The target is an Smr domain-containing protein from Bacteroidota, and the sequence used here may be just one of its domains.

Target sequence: MDRDINTTQRWQEIDVGHLGLRSKEVAHELEMRLAELRAQKKRLVFVIHGYGSSGVGGVTKSAVLAACRSMQKVGKIRLWISVDRLGPGTDLGRSLAAKYPFLKRSSHWNSGNEGASLIEL

The site combines a strand running from Arg78 to Ser82, a loop carrying Arg85, and helical surfaces that include Arg69, Gln72 and the stretch from Asp91 to Arg105. A 92-residue minibinder meets it mainly with three strands and nearby loops. All structures and binding outcomes here come from prediction, and none has been measured.

Starting binder: MSMKEKVKEAFKRIKKEPKNYDPESGQFAIQVQKGDIVFVAMIQDGEIVNVFVAKADPDDDIDDEEFEELQEKYAEEAEEFAKDVKEVLKEQ

## Design 1: Q31L

With Q31L, computed binding goes up. Gln31, on the binder's first strand, hydrogen-bonds to the target's Ser95 and the backbone of Asp91. Leucine gives up those bonds and lies against Asp91 and Arg94, so covering their nonpolar carbons may be worth more than polar pairing here. This becomes the running best.

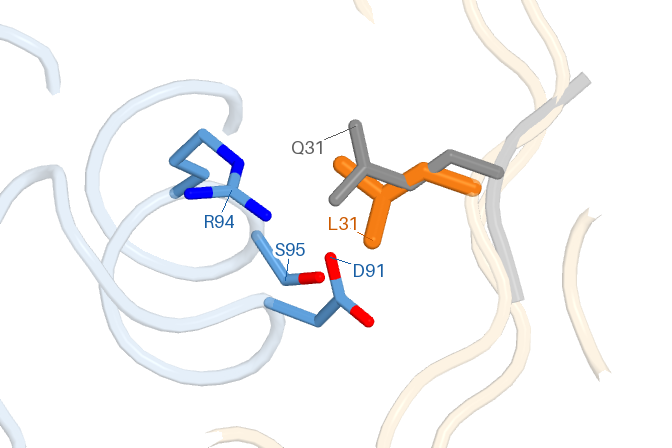
Q31L beside target Asp91, Arg94 and Ser95, with the old side chain gray, the new one orange and target residues blue. In every panel, a dashed line is a polar contact in that particular model; the discussion ignores those that don't recur across predictions.

## Design 2: F28Y/D45Q/D59A

F28Y/D45Q/D59A is predicted to be harmless, and the running best stays. The binder's loop residue 45 loses its salt bridge to target Arg69 and only grazes Gln72. Binder position 28 remains at the fringe of target Leu92, and 59 has no lasting contact. The salt bridge appears dispensable, though other changes could mask its loss.

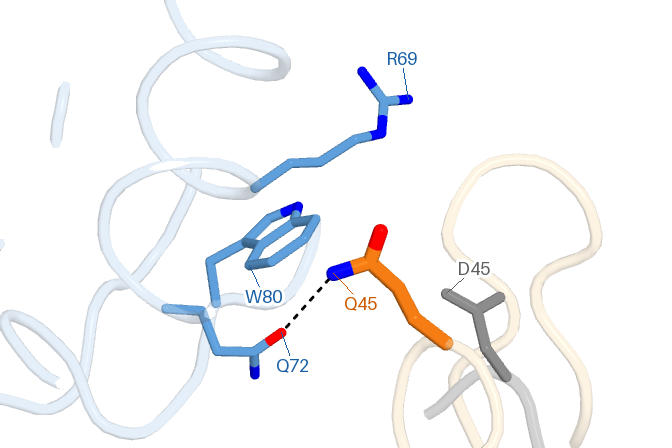
D45Q with target Arg69, Gln72 and Trp80.

## Design 3: P18I/V40T/F67N

P18I/V40T/F67N brings a large predicted loss. Binder Val40 and Phe67 rest against target Ser95 and Lys99 respectively, whereas their polar replacements hardly reach them. Position 18 loses its faint contact with target Arg85, and the binder settles differently, without the backbone bonds of its Lys19 and Asn20. Lost packing or a loop freed of its proline could each be responsible.

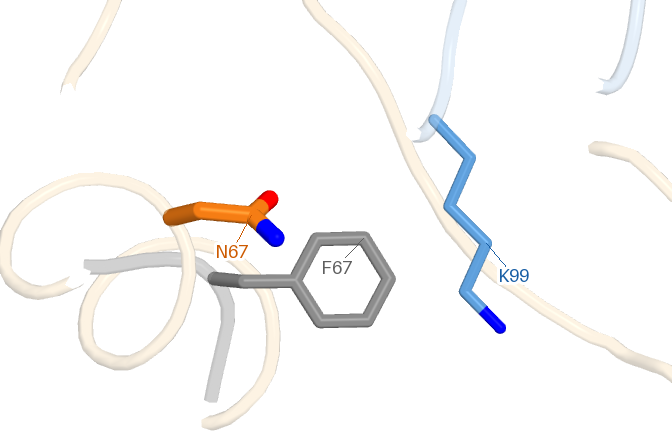
F67N next to target Lys99.

## Design 4: N50Q

N50Q improves the modelled interface and is carried forward. In the running best, Asn50 on the binder's third strand only brushes target Arg78, Leu79, Lys99 and Glu120. Glutamine, one carbon longer, hydrogen-bonds to Lys99 and Glu120. Its amide can both accept and donate, which probably suits these oppositely charged partners.

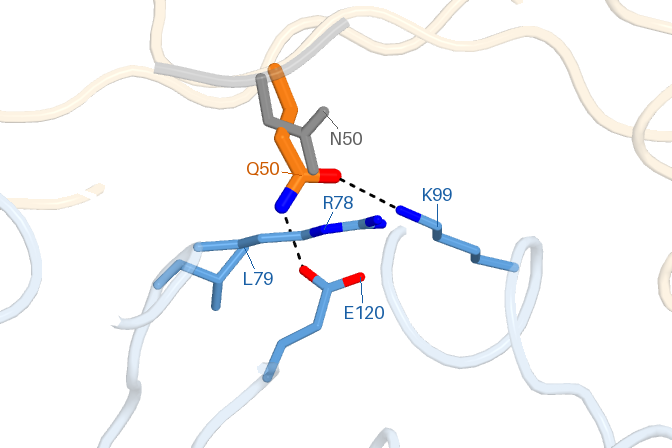
N50Q among target Arg78, Leu79, Lys99 and Glu120.

## Design 5: A54G

A54G leaves computed binding about level and is not kept. Removing the methyl group from the binder's third strand takes away most of its contact with target Ala98. That small patch seems to contribute little, or is offset as binder Lys19 and Phe52 gain contacts with target Thr90 and Ser95.

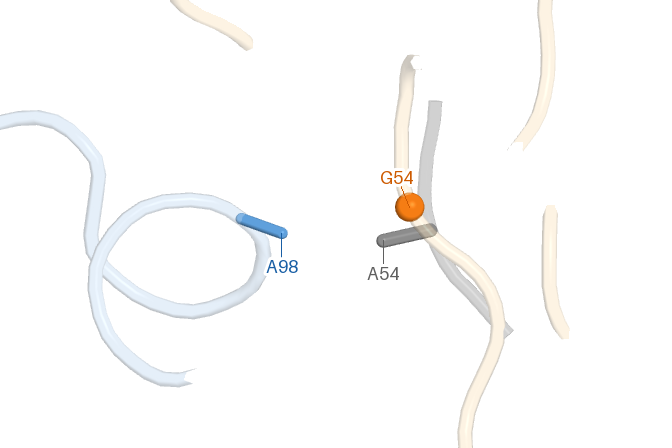
A54G opposite target Ala98.

## Design 6: S25V

S25V yields neither a predicted gain nor a loss, so the running best stands. Ser25, in the binder loop leading into the first strand, sits against target Trp80. With valine, this position hydrogen-bonds to Arg69 through its backbone instead, apparently an even exchange.

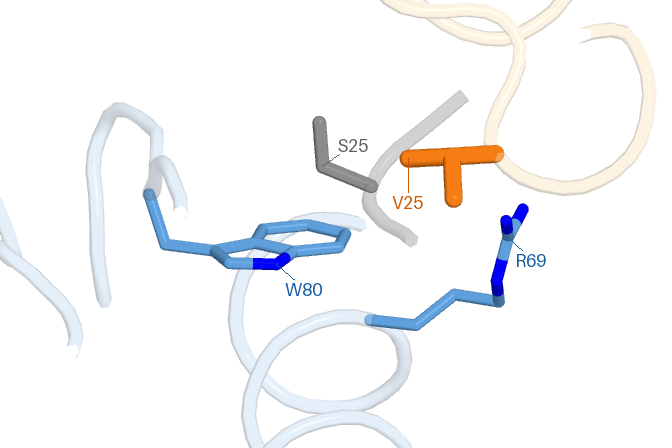
S25V with target Arg69 and Trp80.

## Design 7: K6L/K8R/F28H

The modelled interface holds steady under K6L/K8R/F28H, which is not adopted. Positions 6 and 8, on the binder's first helix, make no consistent contact with the target before or after. Histidine at 28 skims target Leu92 just as phenylalanine does, so little changes at the interface.

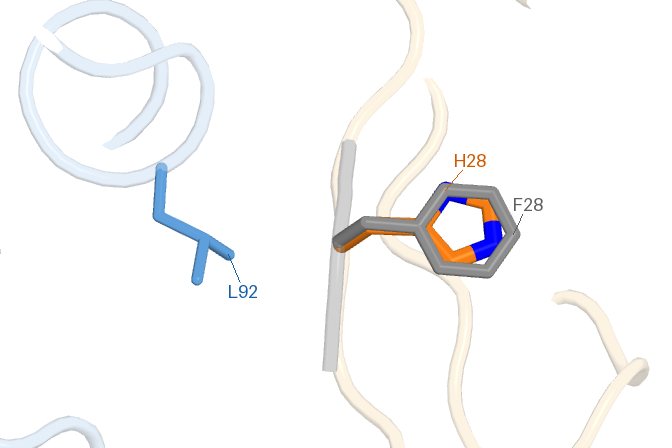
F28H near target Leu92.

## Design 8: G26Y/F28H/A54G

G26Y/F28H/A54G is expected to be a stronger binder, and all three substitutions enter the running best. Binder Gly26 scarcely meets target Arg69, but tyrosine lays its ring against it, a common pairing for arginine. Binder Glu24 and Ser25 also gain hydrogen bonds to target Trp80. His28 stays peripheral, and Gly54 gives up most of the contact with target Ala98.

Since F28H and A54G each appeared in a design with no predicted change, Tyr26 is the likeliest contributor, although it is not tested alone.

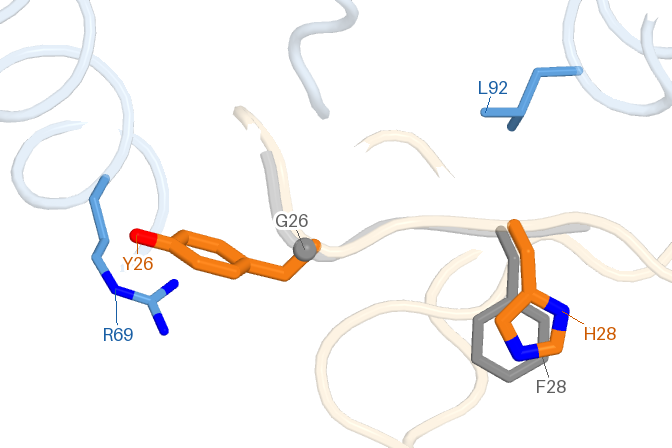
G26Y and F28H with target Arg69 and Leu92.

## Design 9: N20G/Q44E/F67E

Computed binding goes down sharply with N20G/Q44E/F67E. Binder Asn20 nestles against target Asp91 and hydrogen-bonds to its backbone, and glycine does neither. Residue 44 trades a hydrogen bond to target Gln72 for contact with Trp80, while residue 67 leaves target Lys99 despite its new complementary charge. Binder Lys19 also lets go of the target. The cost cannot be assigned to one substitution.

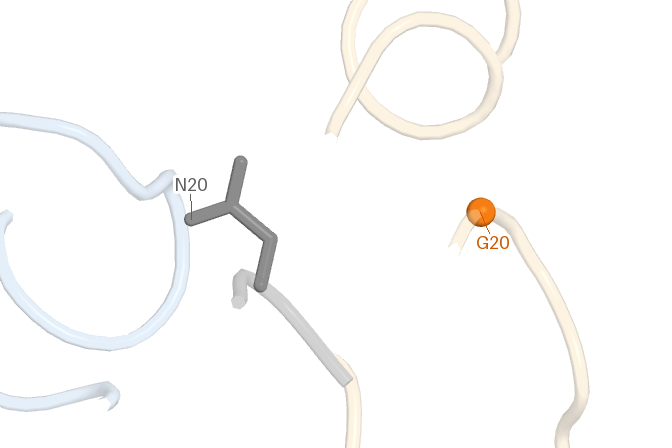
N20G, with the old binder laid onto the new pose and no target residue near enough to draw.

## Design 10: D22Y/E24Q/F67L

The modelled interface deteriorates greatly with D22Y/E24Q/F67L. Binder Asp22 hydrogen-bonds to the backbone of target Ser82 and leans on Arg85, whereas tyrosine merely rests against Ser82. Binder Glu24 forms a salt bridge with target Lys61, touches Leu65 and bonds to Trp80 and Ser82; with glutamine, a backbone bond to Arg69 replaces all this. Leu67 keeps the contact with target Lys99, so suspicion falls mainly on the loop's lost acids.

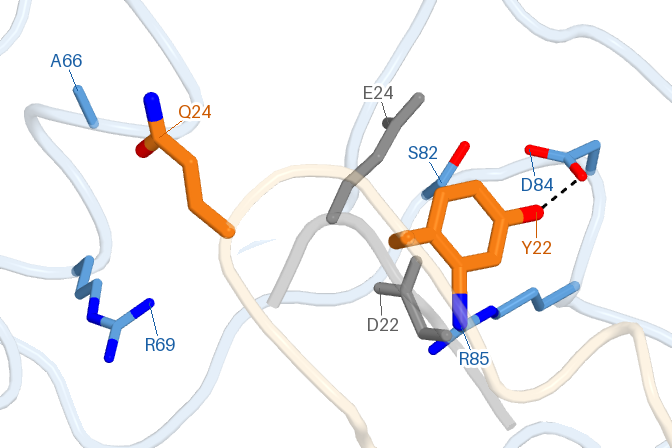
D22Y and E24Q with target Ala66, Arg69, Ser82, Asp84 and Arg85, the old binder laid onto the new pose.

## Design 11: Q44F

Q44F is predicted to be very harmful. On the binder's second strand, Gln44 hydrogen-bonds to target Gln72. Phenylalanine loses that bond while spreading across Gln72, Lys73 and Trp80, and binder Glu24 loses its bonds to target Trp80 and Ser82. The bulky ring may disturb the neighbouring loop at a cost that its added surface cannot repay.

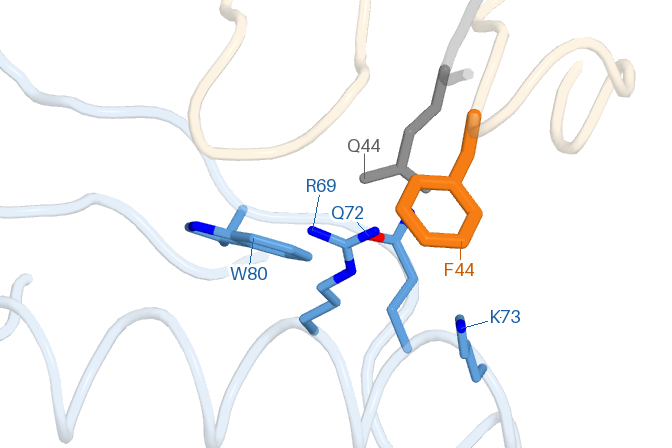
Q44F among target Arg69, Gln72, Lys73 and Trp80.

## Design 12: L31E

L31E is expected to be a much weaker binder. Glutamate regains the hydrogen bond to target Ser95 that glutamine made at this position, but loses leucine's packing against Asp91 and Arg94 and brings a negative charge close to Asp91. Lost cover plus repulsion would explain the result, and fits leucine being favored over both polar residues.

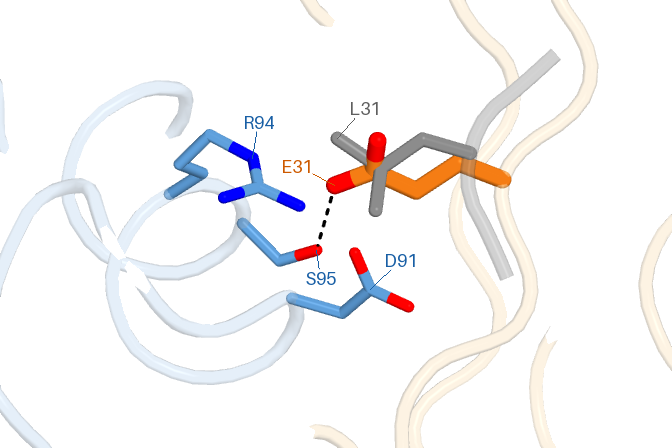
L31E beside target Asp91, Arg94 and Ser95.

## Design 13: F52W

F52W makes no appreciable difference to computed binding, and phenylalanine stays. On the binder's third strand, Phe52 covers target Ser95, Ala98 and Lys99. Tryptophan covers Ser95, Leu96 and Lys99 and adds a hydrogen bond to the Ser95 backbone. This helix face seems to accept either ring.

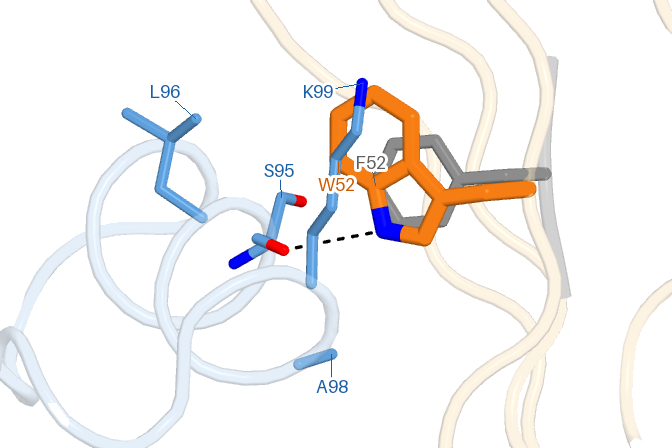
F52W against target Ser95, Leu96, Ala98 and Lys99.

## Design 14: Y21E/D22Q/D64E

Y21E/D22Q/D64E gives a predicted loss. Binder position 21 forfeits its backbone hydrogen bond to target Arg85 and places an acid near target Glu114. Gln22 only grazes target Ser82, without aspartate's bond to its backbone, and residue 64 on the binder's second helix drops its salt bridge to target Arg10. Any of these could contribute.

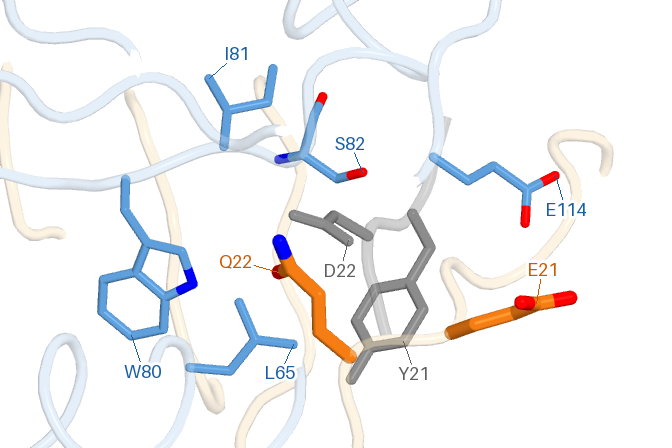
D22Q and Y21E with target Leu65, Trp80, Ile81, Ser82 and Glu114, the old binder laid onto the new pose.

## Design 15: Q27E

Under Q27E, computed binding goes down steeply. Gln27, on the binder's first strand, hydrogen-bonds to the backbone of target Trp80 and lies against Leu92. Glutamate sits by Ile81 and Leu92 without that bond, and binder residues 21, 22 and 24 lose polar contacts too. A carboxylate cannot donate to a backbone carbonyl and is costly to bury among nonpolar groups, which probably explains why so similar a shape fares so differently.

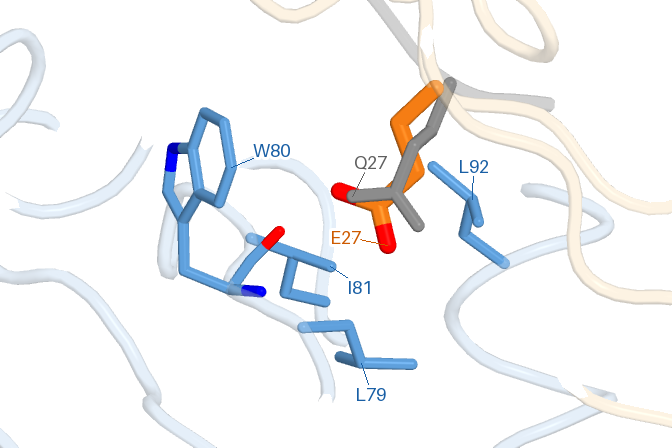
Q27E among target Leu79, Trp80, Ile81 and Leu92.

## Design 16: D22N

D22N is predicted to be harmful. Asparagine stays against target Arg85 and removes a like charge near Asp84, yet loses the hydrogen bond to the Ser82 backbone. Binder Glu24 also loses its bonds to target Trp80 and Ser82. Aspartate may be the better acceptor for holding this loop in place, consistent with tyrosine and glutamine also failing to keep the bond.

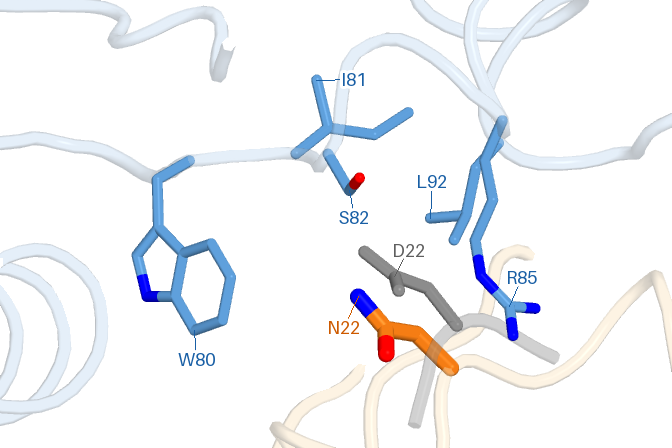
D22N with target Trp80, Ile81, Ser82, Arg85 and Leu92.

## Design 17: N20S/P23E/Q50E

A large predicted loss follows N20S/P23E/Q50E. Binder residue 20 leaves target Asp91 for Arg85, and residue 23 loses its light touch on Arg85. Glu50 forms salt bridges with target Arg78 and Lys99 but sits near the like-charged Glu120. The binder moves on the target and its Lys19 loses its hold. The new salt bridges do not rescue the combination, though Q50E's own effect is unknown.

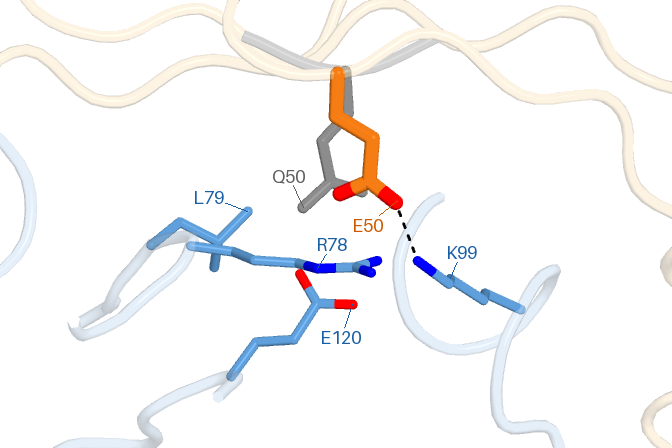
Q50E among target Arg78, Leu79, Lys99 and Glu120.

## Design 18: D64E

D64E is predicted to be harmless but brings no gain, and is not kept. The longer acid on the binder's second helix switches its salt bridge from target Arg10 to Arg43. This suggests that the loss in design 14 stems from the substitutions at 21 and 22.

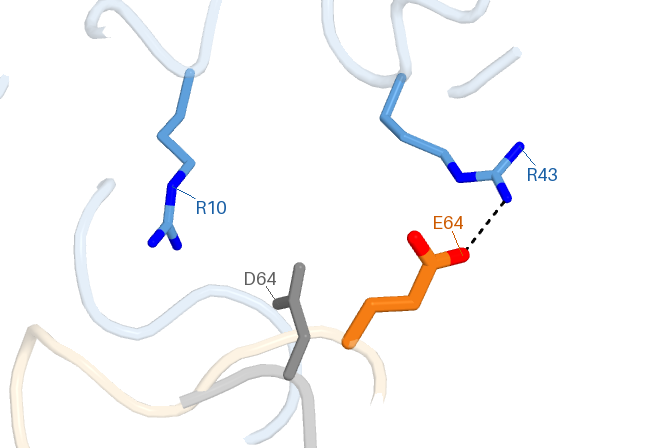
D64E with target Arg10 and Arg43.

## Design 19: P18E

With P18E, the modelled interface deteriorates. Binder Pro18 only brushes target Arg85 and glutamate makes no lasting contact, so direct interactions explain little. However, the adjacent Lys19 loses its contacts with target Arg85, Gly89 and Thr90. Proline probably sets the loop's shape, which would also fit the loss of Lys19's backbone bond in design 3.

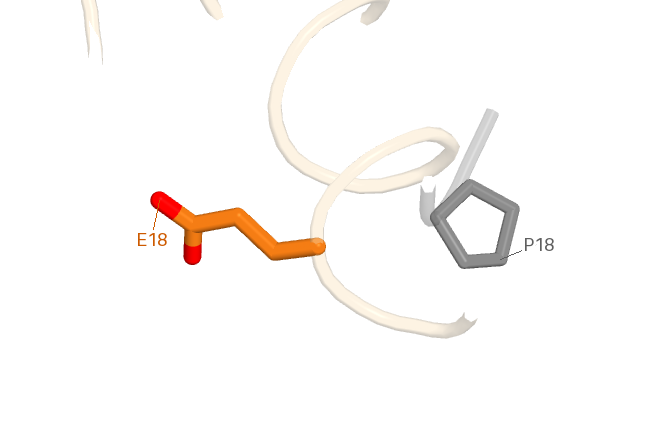
P18E, with no target residue close enough to draw.

## The overall best

Design 8 is the best overall. It carries G26Y/F28H/Q31L/N50Q/A54G relative to the start, with a large predicted gain in binding and a confidently modelled interface.

Final binder: MSMKEKVKEAFKRIKKEPKNYDPESYQHAILVQKGDIVFVAMIQDGEIVQVFVGKADPDDDIDDEEFEELQEKYAEEAEEFAKDVKEVLKEQ

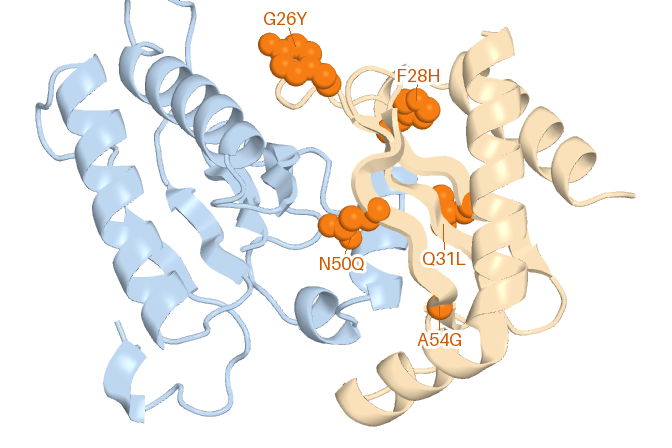
The whole final complex, with the target pale blue, the binder pale orange and side chains that differ from the start as orange spheres.

## What the predictions favor

The predictions favor a well-shaped binder segment from Pro18 to Gln27 that hydrogen-bonds to the target's backbone. Binder Lys19, Asn20 and Tyr21 engage the target from Arg85 to Asp91, while Asp22, Glu24, Ser25 and Gln27 follow Trp80 and Ser82. Single substitutions support proline at 18, aspartate at 22 and a neutral amide at 27. Evidence for Asn20, Glu24 and an aromatic ring at 26 against target Arg69 comes only from combined changes.

Along the target helix from Asp91 to Lys99, the models favor nonpolar cover: leucine at binder position 31 and either phenylalanine or tryptophan at 52. Binder Val40 and Phe67 are worth retaining, though neither is tested alone. Glutamine suits position 50, where it reaches target Lys99 and Glu120, and position 44, facing target Gln72. Binder positions 6, 8, 25, 28, 45, 54, 59 and 64 appear tolerant of the changes tried.

The changes to avoid are an acid at 27 or 31, a bulky ring at 44, and anything that loosens the loop at 18 to 24. Although the site is rich in lysine and arginine, no design that adds a negative charge shows a predicted gain.